Interviewer: A phenylalanine sits on a loop of this target, between two helical stretches. The target is a DUF2442 domain-containing protein from Clostridium perfringens, possibly just one domain of it, and the binder is a nanobody.

The target sequence is MINNISIYKNYILKIEMNNNEVKYFNVEPYLEFGDFKILKDKNKFKDFEVDELEGINWLNGVLCLSKDTLLKNSYYDD

The starting nanobody is QVQLQESGGGLVQAGGSLRLSCAASGSIPDDIPAGWYRQAPGKQREFVAISSGNFIAYAGSVKGRFTISRDNAKNTVYLQMNSLEPEDTAVYYCNVYKDKVDYWGQGTQVTVSA

Predicted starting complex, target first:
Amino acid sequence: MINNISIYKNYILKIEMNNNEVKYFNVEPYLEFGDFKILKDKNKFKDFEVDELEGINWLNGVLCLSKDTLLKNSYYDD
Amino acid sequence: QVQLQESGGGLVQAGGSLRLSCAASGSIPDDIPAGWYRQAPGKQREFVAISSGNFIAYAGSVKGRFTISRDNAKNTVYLQMNSLEPEDTAVYYCNVYKDKVDYWGQGTQVTVSA
């Protein structure tokens, strides 16, 4: 269960879980692919919405990541 | 260099399903980005789906209806399209990003009738 998603820094998403765990997902490696290049603009990268399935949407739904993708690519900070 | 060939397009009624395939002439290991774009008449080519390892992304208009998958042993990328709508009518293009080069297929036509 994801409680909140915010920008940690640069292209790293901070994912706050309901169980007080915090995970991070670095999106930067994927910004070279197709329409994800648009998100190199940090104003567009920060302008996202979390949908009802706890996925993330950019550009009014043009680019979407599922909750599963977010969690599978996220890591804990030591 | 990679050559890509799409297949599986055709005419289908709204609510139906199609499975597109993209066969690559060379190796496309799981971590090599591979995906699908589409272009309807009079519109710009738009992103549909991409797969690179654990990273899987979709256009919001197809999320929940389309599923990208890969068979790396066959160097093939798939797009399972369910609950098709007339708005999904387009030429669908396979794309692979390898060694900093984008490779594109010739496209396969998908037509969804009301």
């Amino acid at each position: 269960m994801i409680n909140n998603i915010s920008i940690y820094k640069n292209y790293i998403l901070k994912i706050e879980m309901n169980n007080n765990e915090v995970k991070y997902f670095n999106v930067e490696p994927y910004l070279e692919f197709g329409d994800f290049k648009i998100l190199k603009d940090k104003n567009k990268f920060k302008d996202f919405e979390v949908d009802e399935l706890e996925g993330i949407n950019w550009l009014n739904g043009v680019l979407c990541l599922s909750k599963d993708t977010l969690l599978k690519n996220s890591y804990y900070d030591d | 260099q990679v050559q890509l060939q799409e297949s599986g397009g055709g005419l289908v009624q709204a609510g139906g399903s199609l499975r597109l395939s993209c066969a690559a002439s060379g190796s496309i290991p799981d971590d090599i980005p591979a995906g699908w774009y589409r272009q309807a008449p009079g519109k710009q080519r738009e992103f549909v789906a991409i797969s690179s390892g654990n990273f899987i992304a979709y256009a919001g208009s197809v999320k929940g209806r389309f599923t990208i998958s890969r068979d790396n042993a066959k160097n093939t990328v798939y797009l399972q399209m369910n609950s098709l709508e007339p708005e999904d009518t387009a030429v669908y293009y396979c794309n692979v990003y390898k060694d900093k080069v984008d490779y594109w297929g010739q496209g396969t036509q998908v037509t969804v009738s009301a």

How does the nanobody meet that phenylalanine?

Designer: Every structure and outcome here is computed, with no experiment behind it. Numbering runs sequentially along each chain, without an antibody scheme. The phenylalanine is target Phe33, and the binder surrounds it with Pro33 from CDR1, Ile50 and Ser52 from CDR2, and Tyr97 from CDR3. Further along, CDR2 and the adjoining framework form backbone hydrogen bonds with the target.

Interviewer: What happens with p.Ile50Ser, in CDR2?

Designer: Predicted affinity falls. Binder Ile50 packs against target Phe33, whereas the serine mutant has no reliable modelled pose. A small polar side chain probably cannot cover the ring as isoleucine does. The starting design remains the running best.

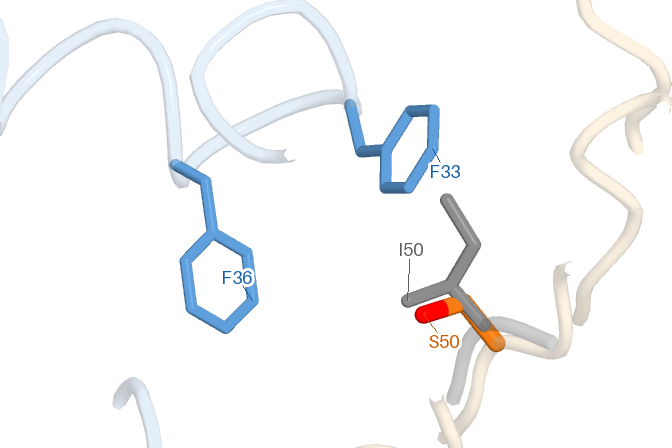
The p.Ile50Ser swap near target Phe33 and Phe36, with the old side chain gray, the new one orange and target residues blue. Throughout, dashed lines are the polar contacts of just the one model drawn; a bond that most other predictions lack is treated as absent in the text.

Interviewer: And p.Phe55Tyr, also in CDR2?

Designer: Predicted affinity falls sharply. Binder Phe55 nestles among target Phe25, Tyr30, Phe36 and Leu65, a largely hydrophobic pocket. With tyrosine, the binder cannot be placed with confidence. The only addition is a hydroxyl, which suggests the pocket lacks either room or a hydrogen-bonding partner for it.

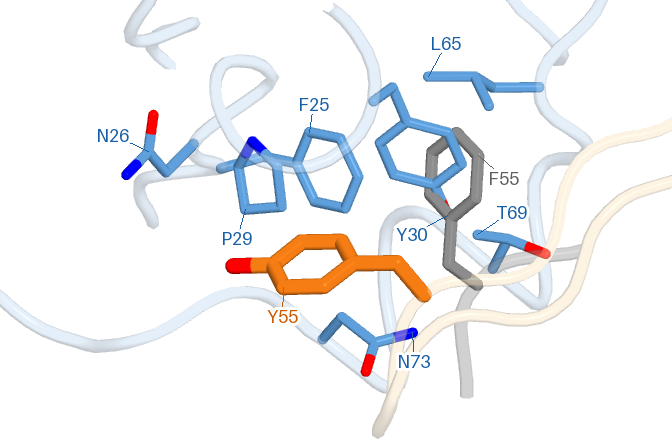
The p.Phe55Tyr swap among target residues including Phe25, Tyr30 and Leu65.

Interviewer: How does p.Tyr58Val fare, further along CDR2?

Designer: Predicted affinity rises, and this mutant becomes the running best. Tyrosine and valine both make a backbone-to-backbone hydrogen bond with Cys64, on a target strand, so the contacts don't explain the gain. Valine favors extended backbones and may steady that pairing.

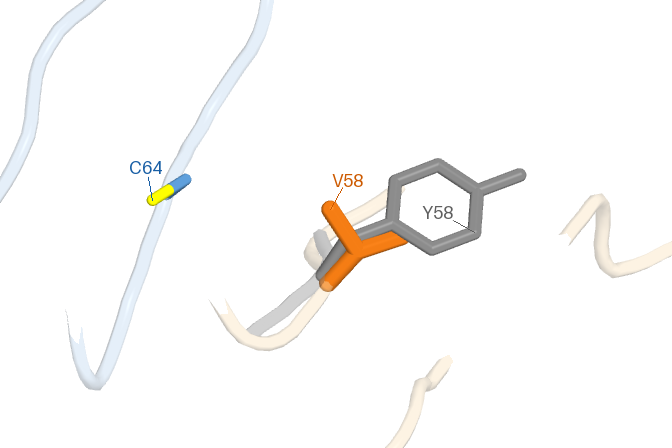
The p.Tyr58Val swap beside target Cys64.

Interviewer: With Val58 carried forward, what does p.Phe55Arg do?

Designer: It brings a steep fall in predicted affinity. The phenylalanine's packing against target Phe25, Tyr30, Phe36 and Leu65 gives way to an uncertain pose. Burying a long, charged side chain among those residues is likely to be costly.

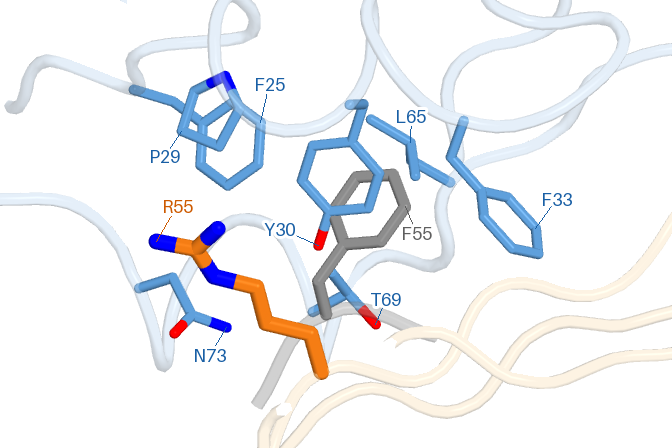
The p.Phe55Arg swap with target residues including Phe25, Tyr30, Phe33 and Leu65.

Interviewer: What about p.Tyr97Ala, in CDR3?

Designer: Predicted affinity falls a long way. Binder Tyr97 lies against target Glu32 and Phe33, and the alanine mutant yields no dependable complex. A methyl group presumably cannot replace the broad surface of the ring.

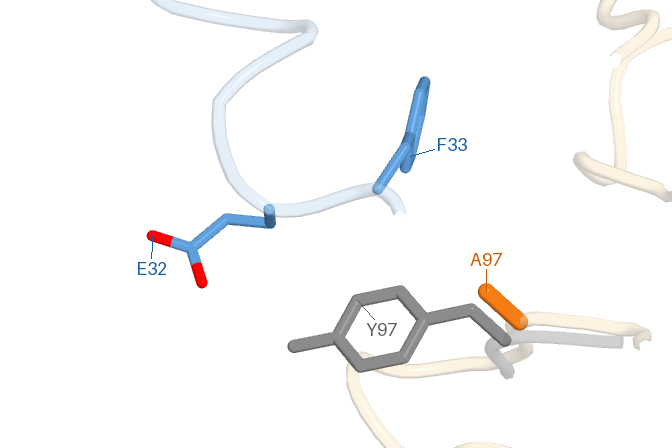
The p.Tyr97Ala swap beside target Glu32 and Phe33.

Interviewer: And p.Ser52Asp, in CDR2?

Designer: The fall in predicted affinity is large. Binder Ser52 rests against target Phe33, while aspartate leaves the docking unresolved. A carboxylate prefers water or a positive partner, so it may be a poor neighbor for an aromatic ring.

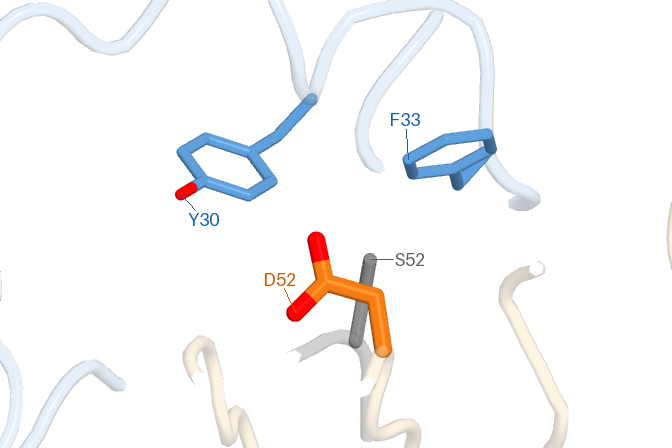
The p.Ser52Asp swap near target Tyr30 and Phe33.

Interviewer: Where does p.Asp102Gln, in CDR3, take the design?

Designer: Predicted affinity falls heavily. Binder Asp102 only grazes target Lys37, yet the glutamine mutant has no trustworthy pose. So faint a contact hardly explains the result. The negative charge might attract the lysine from a distance, or aspartate might help shape CDR3.

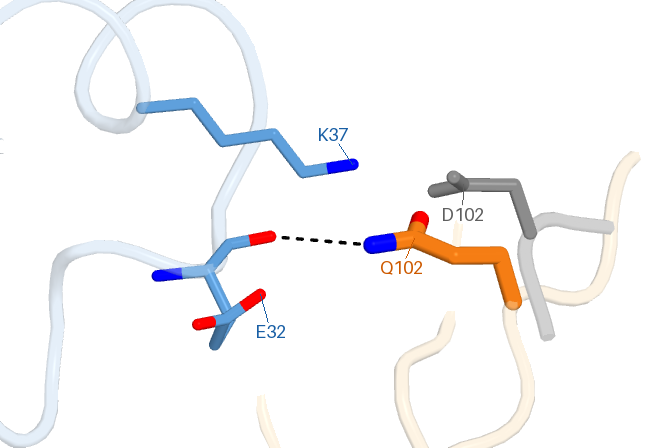
The p.Asp102Gln swap with target Glu32 and Lys37.

Interviewer: What comes of p.Ser52Gly?

Designer: Here predicted affinity falls steeply. Serine's contact with target Phe33 has no clear counterpart, because the mutant's placement is uncertain. Glycine removes the side chain and loosens the backbone. Since aspartate also fares badly, the position seems at this stage to suit a small, neutral side chain.

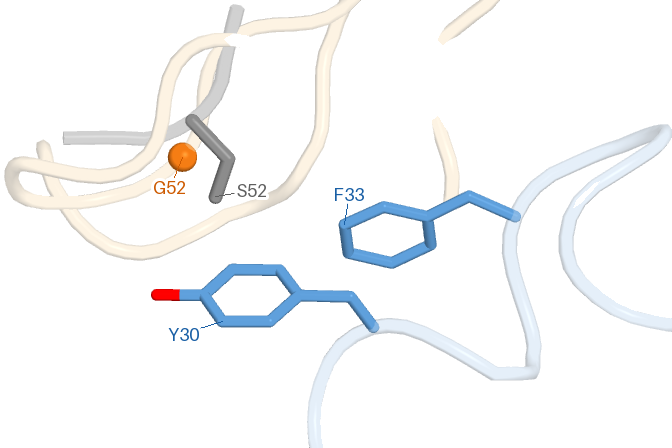
The p.Ser52Gly swap near target Tyr30 and Phe33.

Interviewer: How about p.Tyr97Gln?

Designer: Predicted affinity falls, though less than with alanine. Binder Gln97 forms a hydrogen bond to the backbone of target Glu32, but loses tyrosine's packing against Glu32 and Phe33. The polar contact apparently makes up for only part of what the ring provides.

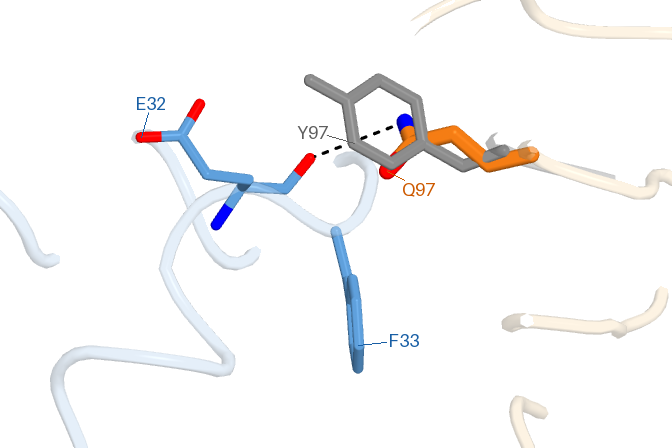
The p.Tyr97Gln swap beside target Glu32 and Phe33.

Interviewer: And p.Tyr97Lys?

Designer: That swap makes predicted affinity fall sharply. Where tyrosine covers target Glu32 and Phe33, lysine gives no convincing binding arrangement. It could in principle pair with the glutamate, but a flexible, charged chain is probably a poor substitute for a flat ring.

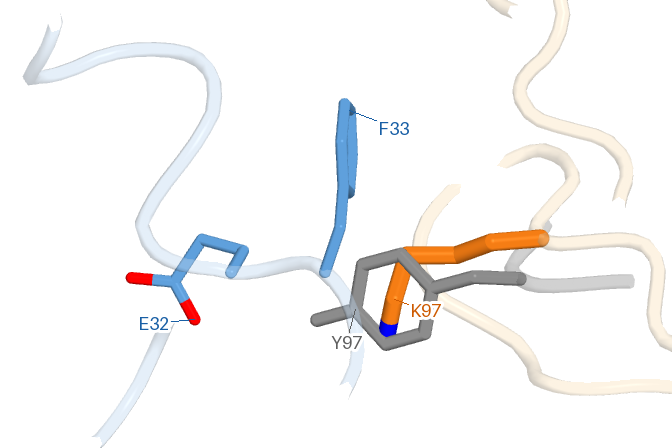
The p.Tyr97Lys swap with target Glu32 and Phe33.

Interviewer: What does p.Ala57Arg do in CDR2?

Designer: Predicted affinity falls far below that of the running best. Binder Ala57 tucks against target Phe36, and with arginine the pose becomes doubtful. A spot that holds a methyl group against a ring likely has little tolerance for bulk or charge.

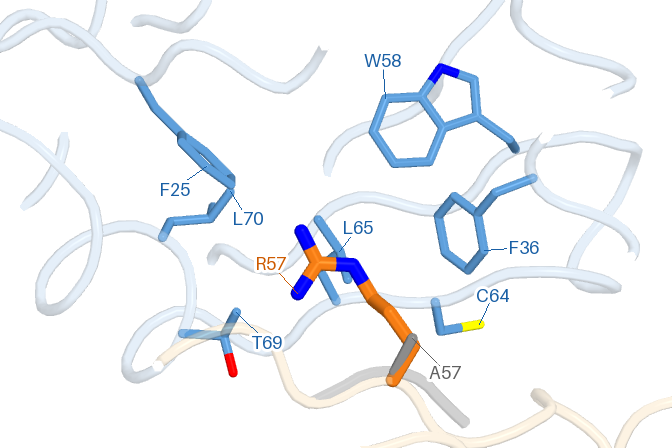
The p.Ala57Arg mutant laid onto the earlier design's pose, with target residues including Phe36, Trp58, Leu65 and Leu70.

Interviewer: What is the result of p.Asp102Ser?

Designer: A large fall in predicted affinity. Aspartate's glancing contact with target Lys37 gives way to a complex that cannot be modelled reliably. Serine and glutamine differ in size but both remove the charge, which hints that the carboxylate matters, although the contacts don't show how.

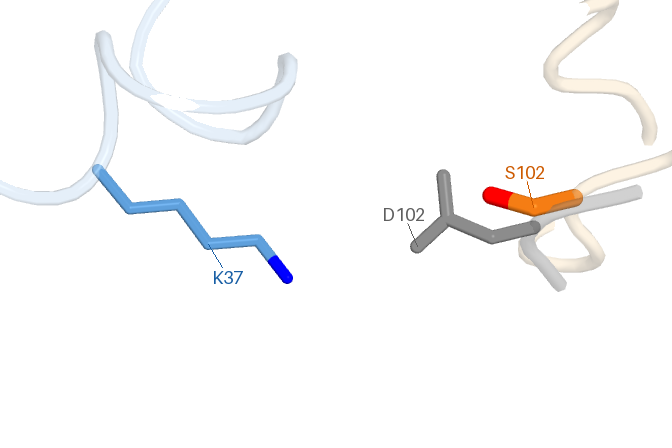
The p.Asp102Ser swap near target Lys37.

Interviewer: And p.Phe55Glu?

Designer: Predicted affinity falls drastically. The ring that fills the pocket of target Phe25, Tyr30, Phe36 and Leu65 is gone, and no firm pose emerges. A hydroxyl, a positive charge and a negative charge all do badly here, consistent with a pocket that prefers a purely nonpolar occupant.

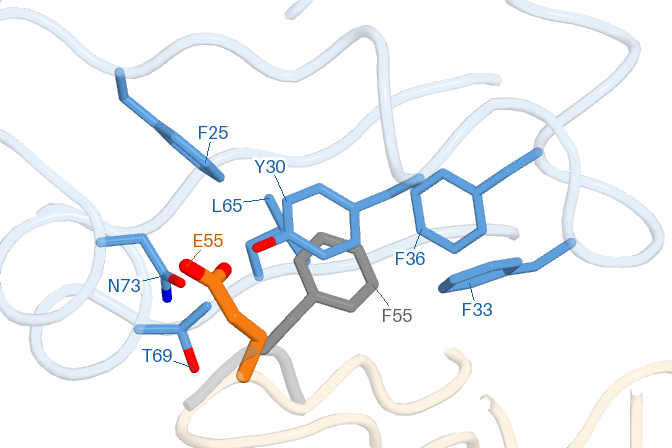
The p.Phe55Glu mutant laid onto the earlier design's pose, with target residues including Phe25, Tyr30, Phe36 and Leu65.

Interviewer: How does p.Ala59Arg, in CDR2, turn out?

Designer: Predicted affinity rises sharply, making this mutant the running best. Binder Ala59 just brushes target Gly61, Val62 and Cys64, whereas arginine packs against Val62. No salt bridge appears, so the benefit may come from its long aliphatic stem lying on the valine. Elsewhere, binder Tyr97 gains a hydrogen bond to the backbone of target Glu32, and binder Ser52 loses its packing on target Phe33. A small shift of the whole binder may therefore contribute.

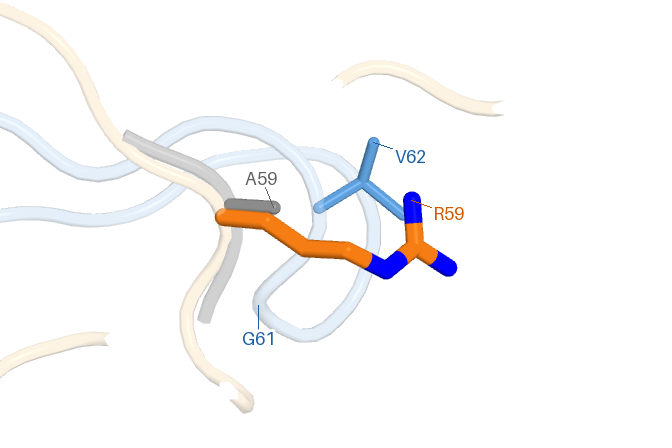
The p.Ala59Arg swap beside target Gly61 and Val62.

Interviewer: On top of Val58 and Arg59, what does p.Asn54Asp do?

Designer: Predicted affinity rises, and this swap joins the running best. Both residues, at this CDR2 position, pack against target Lys72 and make a backbone hydrogen bond to Asn73, so the contacts alone don't account for it. A negative charge near the lysine is a plausible help, though no salt bridge is modelled.

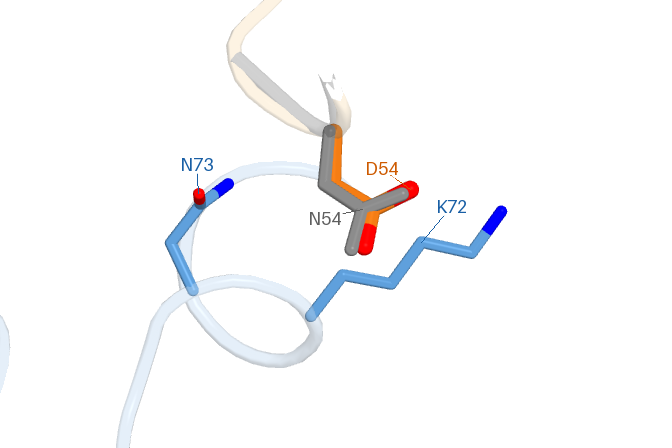
The p.Asn54Asp swap beside target Lys72 and Asn73.

Interviewer: What does p.Tyr97Lys do in this background?

Designer: Predicted affinity again falls steeply. Binder Lys97 still packs against target Glu32, but loses tyrosine's hydrogen bond to that residue's backbone and its contact with Phe33. It also brings a positive charge close to target Lys37. Binder Phe47 picks up packing on target Asp35, which apparently does not offset the lost contacts and the likely repulsion.

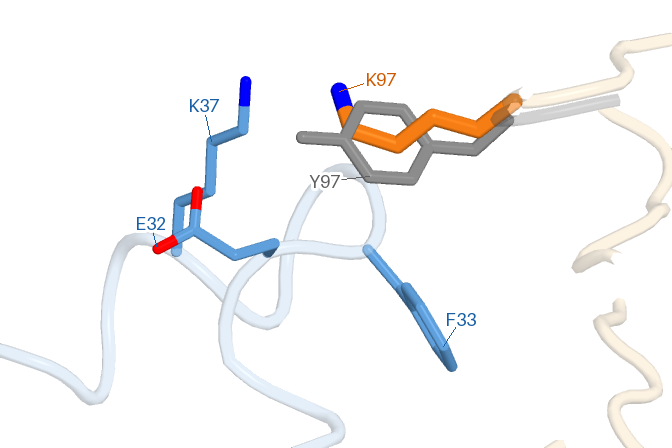
The p.Tyr97Lys swap with target Glu32, Phe33 and Lys37.

Interviewer: And p.Ile56Thr, in CDR2?

Designer: There is a large fall in predicted affinity. Binder Ile56 makes a backbone hydrogen bond to target Thr69, and the threonine mutant has no well-defined pose. Threonine could offer the same backbone, so that contact doesn't explain the loss. Isoleucine's nonpolar bulk may help hold CDR2 in shape.

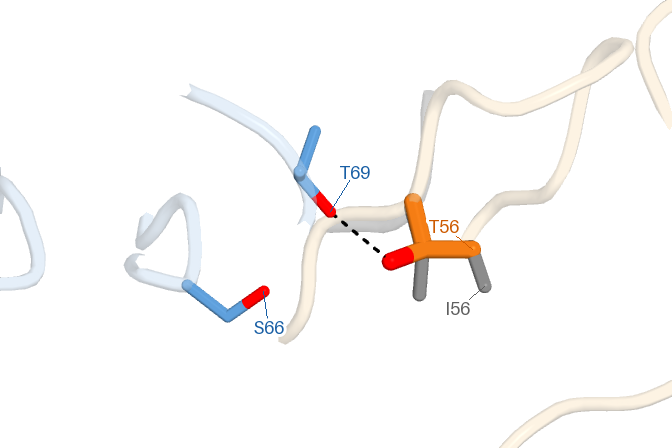
The p.Ile56Thr swap near target Ser66 and Thr69.

Interviewer: What happens with p.Arg59Ala?

Designer: Predicted affinity falls sharply. Arginine's packing on target Val62 is replaced by alanine's faint touches on Gly61, Val62 and Cys64. The reversal indicates that Arg59 still matters with Asp54 present, and the running best keeps it.

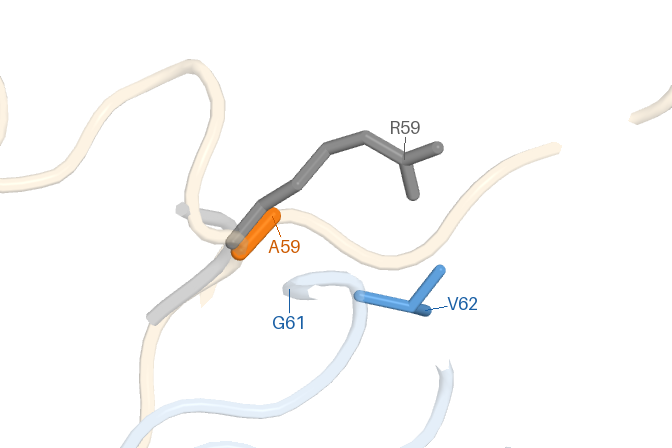
The p.Arg59Ala swap beside target Gly61 and Val62.

Interviewer: Which design is best overall?

Designer: The one carrying p.Asn54Asp, p.Tyr58Val and p.Ala59Arg. Its predicted affinity is far above that of the start, and its interface is modelled with confidence.

Its sequence is QVQLQESGGGLVQAGGSLRLSCAASGSIPDDIPAGWYRQAPGKQREFVAISSGDFIAVRGSVKGRFTISRDNAKNTVYLQMNSLEPEDTAVYYCNVYKDKVDYWGQGTQVTVSA

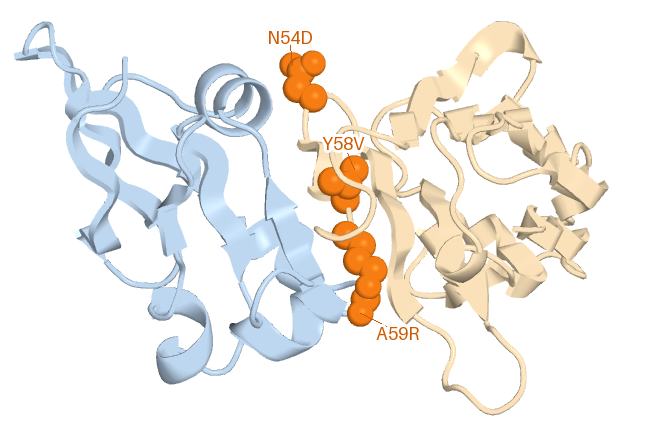
The whole final complex, with the target pale blue, the binder pale orange and the side chains that differ from the start as orange spheres.

Interviewer: So what does this target want from a binder?

Designer: The predictions favor close, nonpolar cover for its aromatic residues. That means binder Phe55 in the pocket of target Phe25, Tyr30, Phe36 and Leu65, a small Ala57 against target Phe36, and Ile50 and Tyr97 on target Phe33. Tyr97 also hydrogen-bonds to the target's Glu32 backbone.

Around that core, they favor binder Val58 pairing through its backbone with target Cys64, Ile56 by target Thr69, the long side chain of Arg59 on target Val62, and an acidic Asp54 by target Lys72. The backbone bond from binder Gly60 to target Gly61 and the salt bridge from binder Lys63 to target Asp51 are present at both start and finish, though no swap tests them.

On the binder, the predictions argue against polar or charged groups at position 55, a bulky charged residue at 57, serine at 50 and threonine at 56. They also disfavor losing the ring at 97, especially to a lysine near target Lys37. Ser52 and Asp102 look best left alone, since every replacement tried lowers predicted affinity sharply, however modest their contacts appear.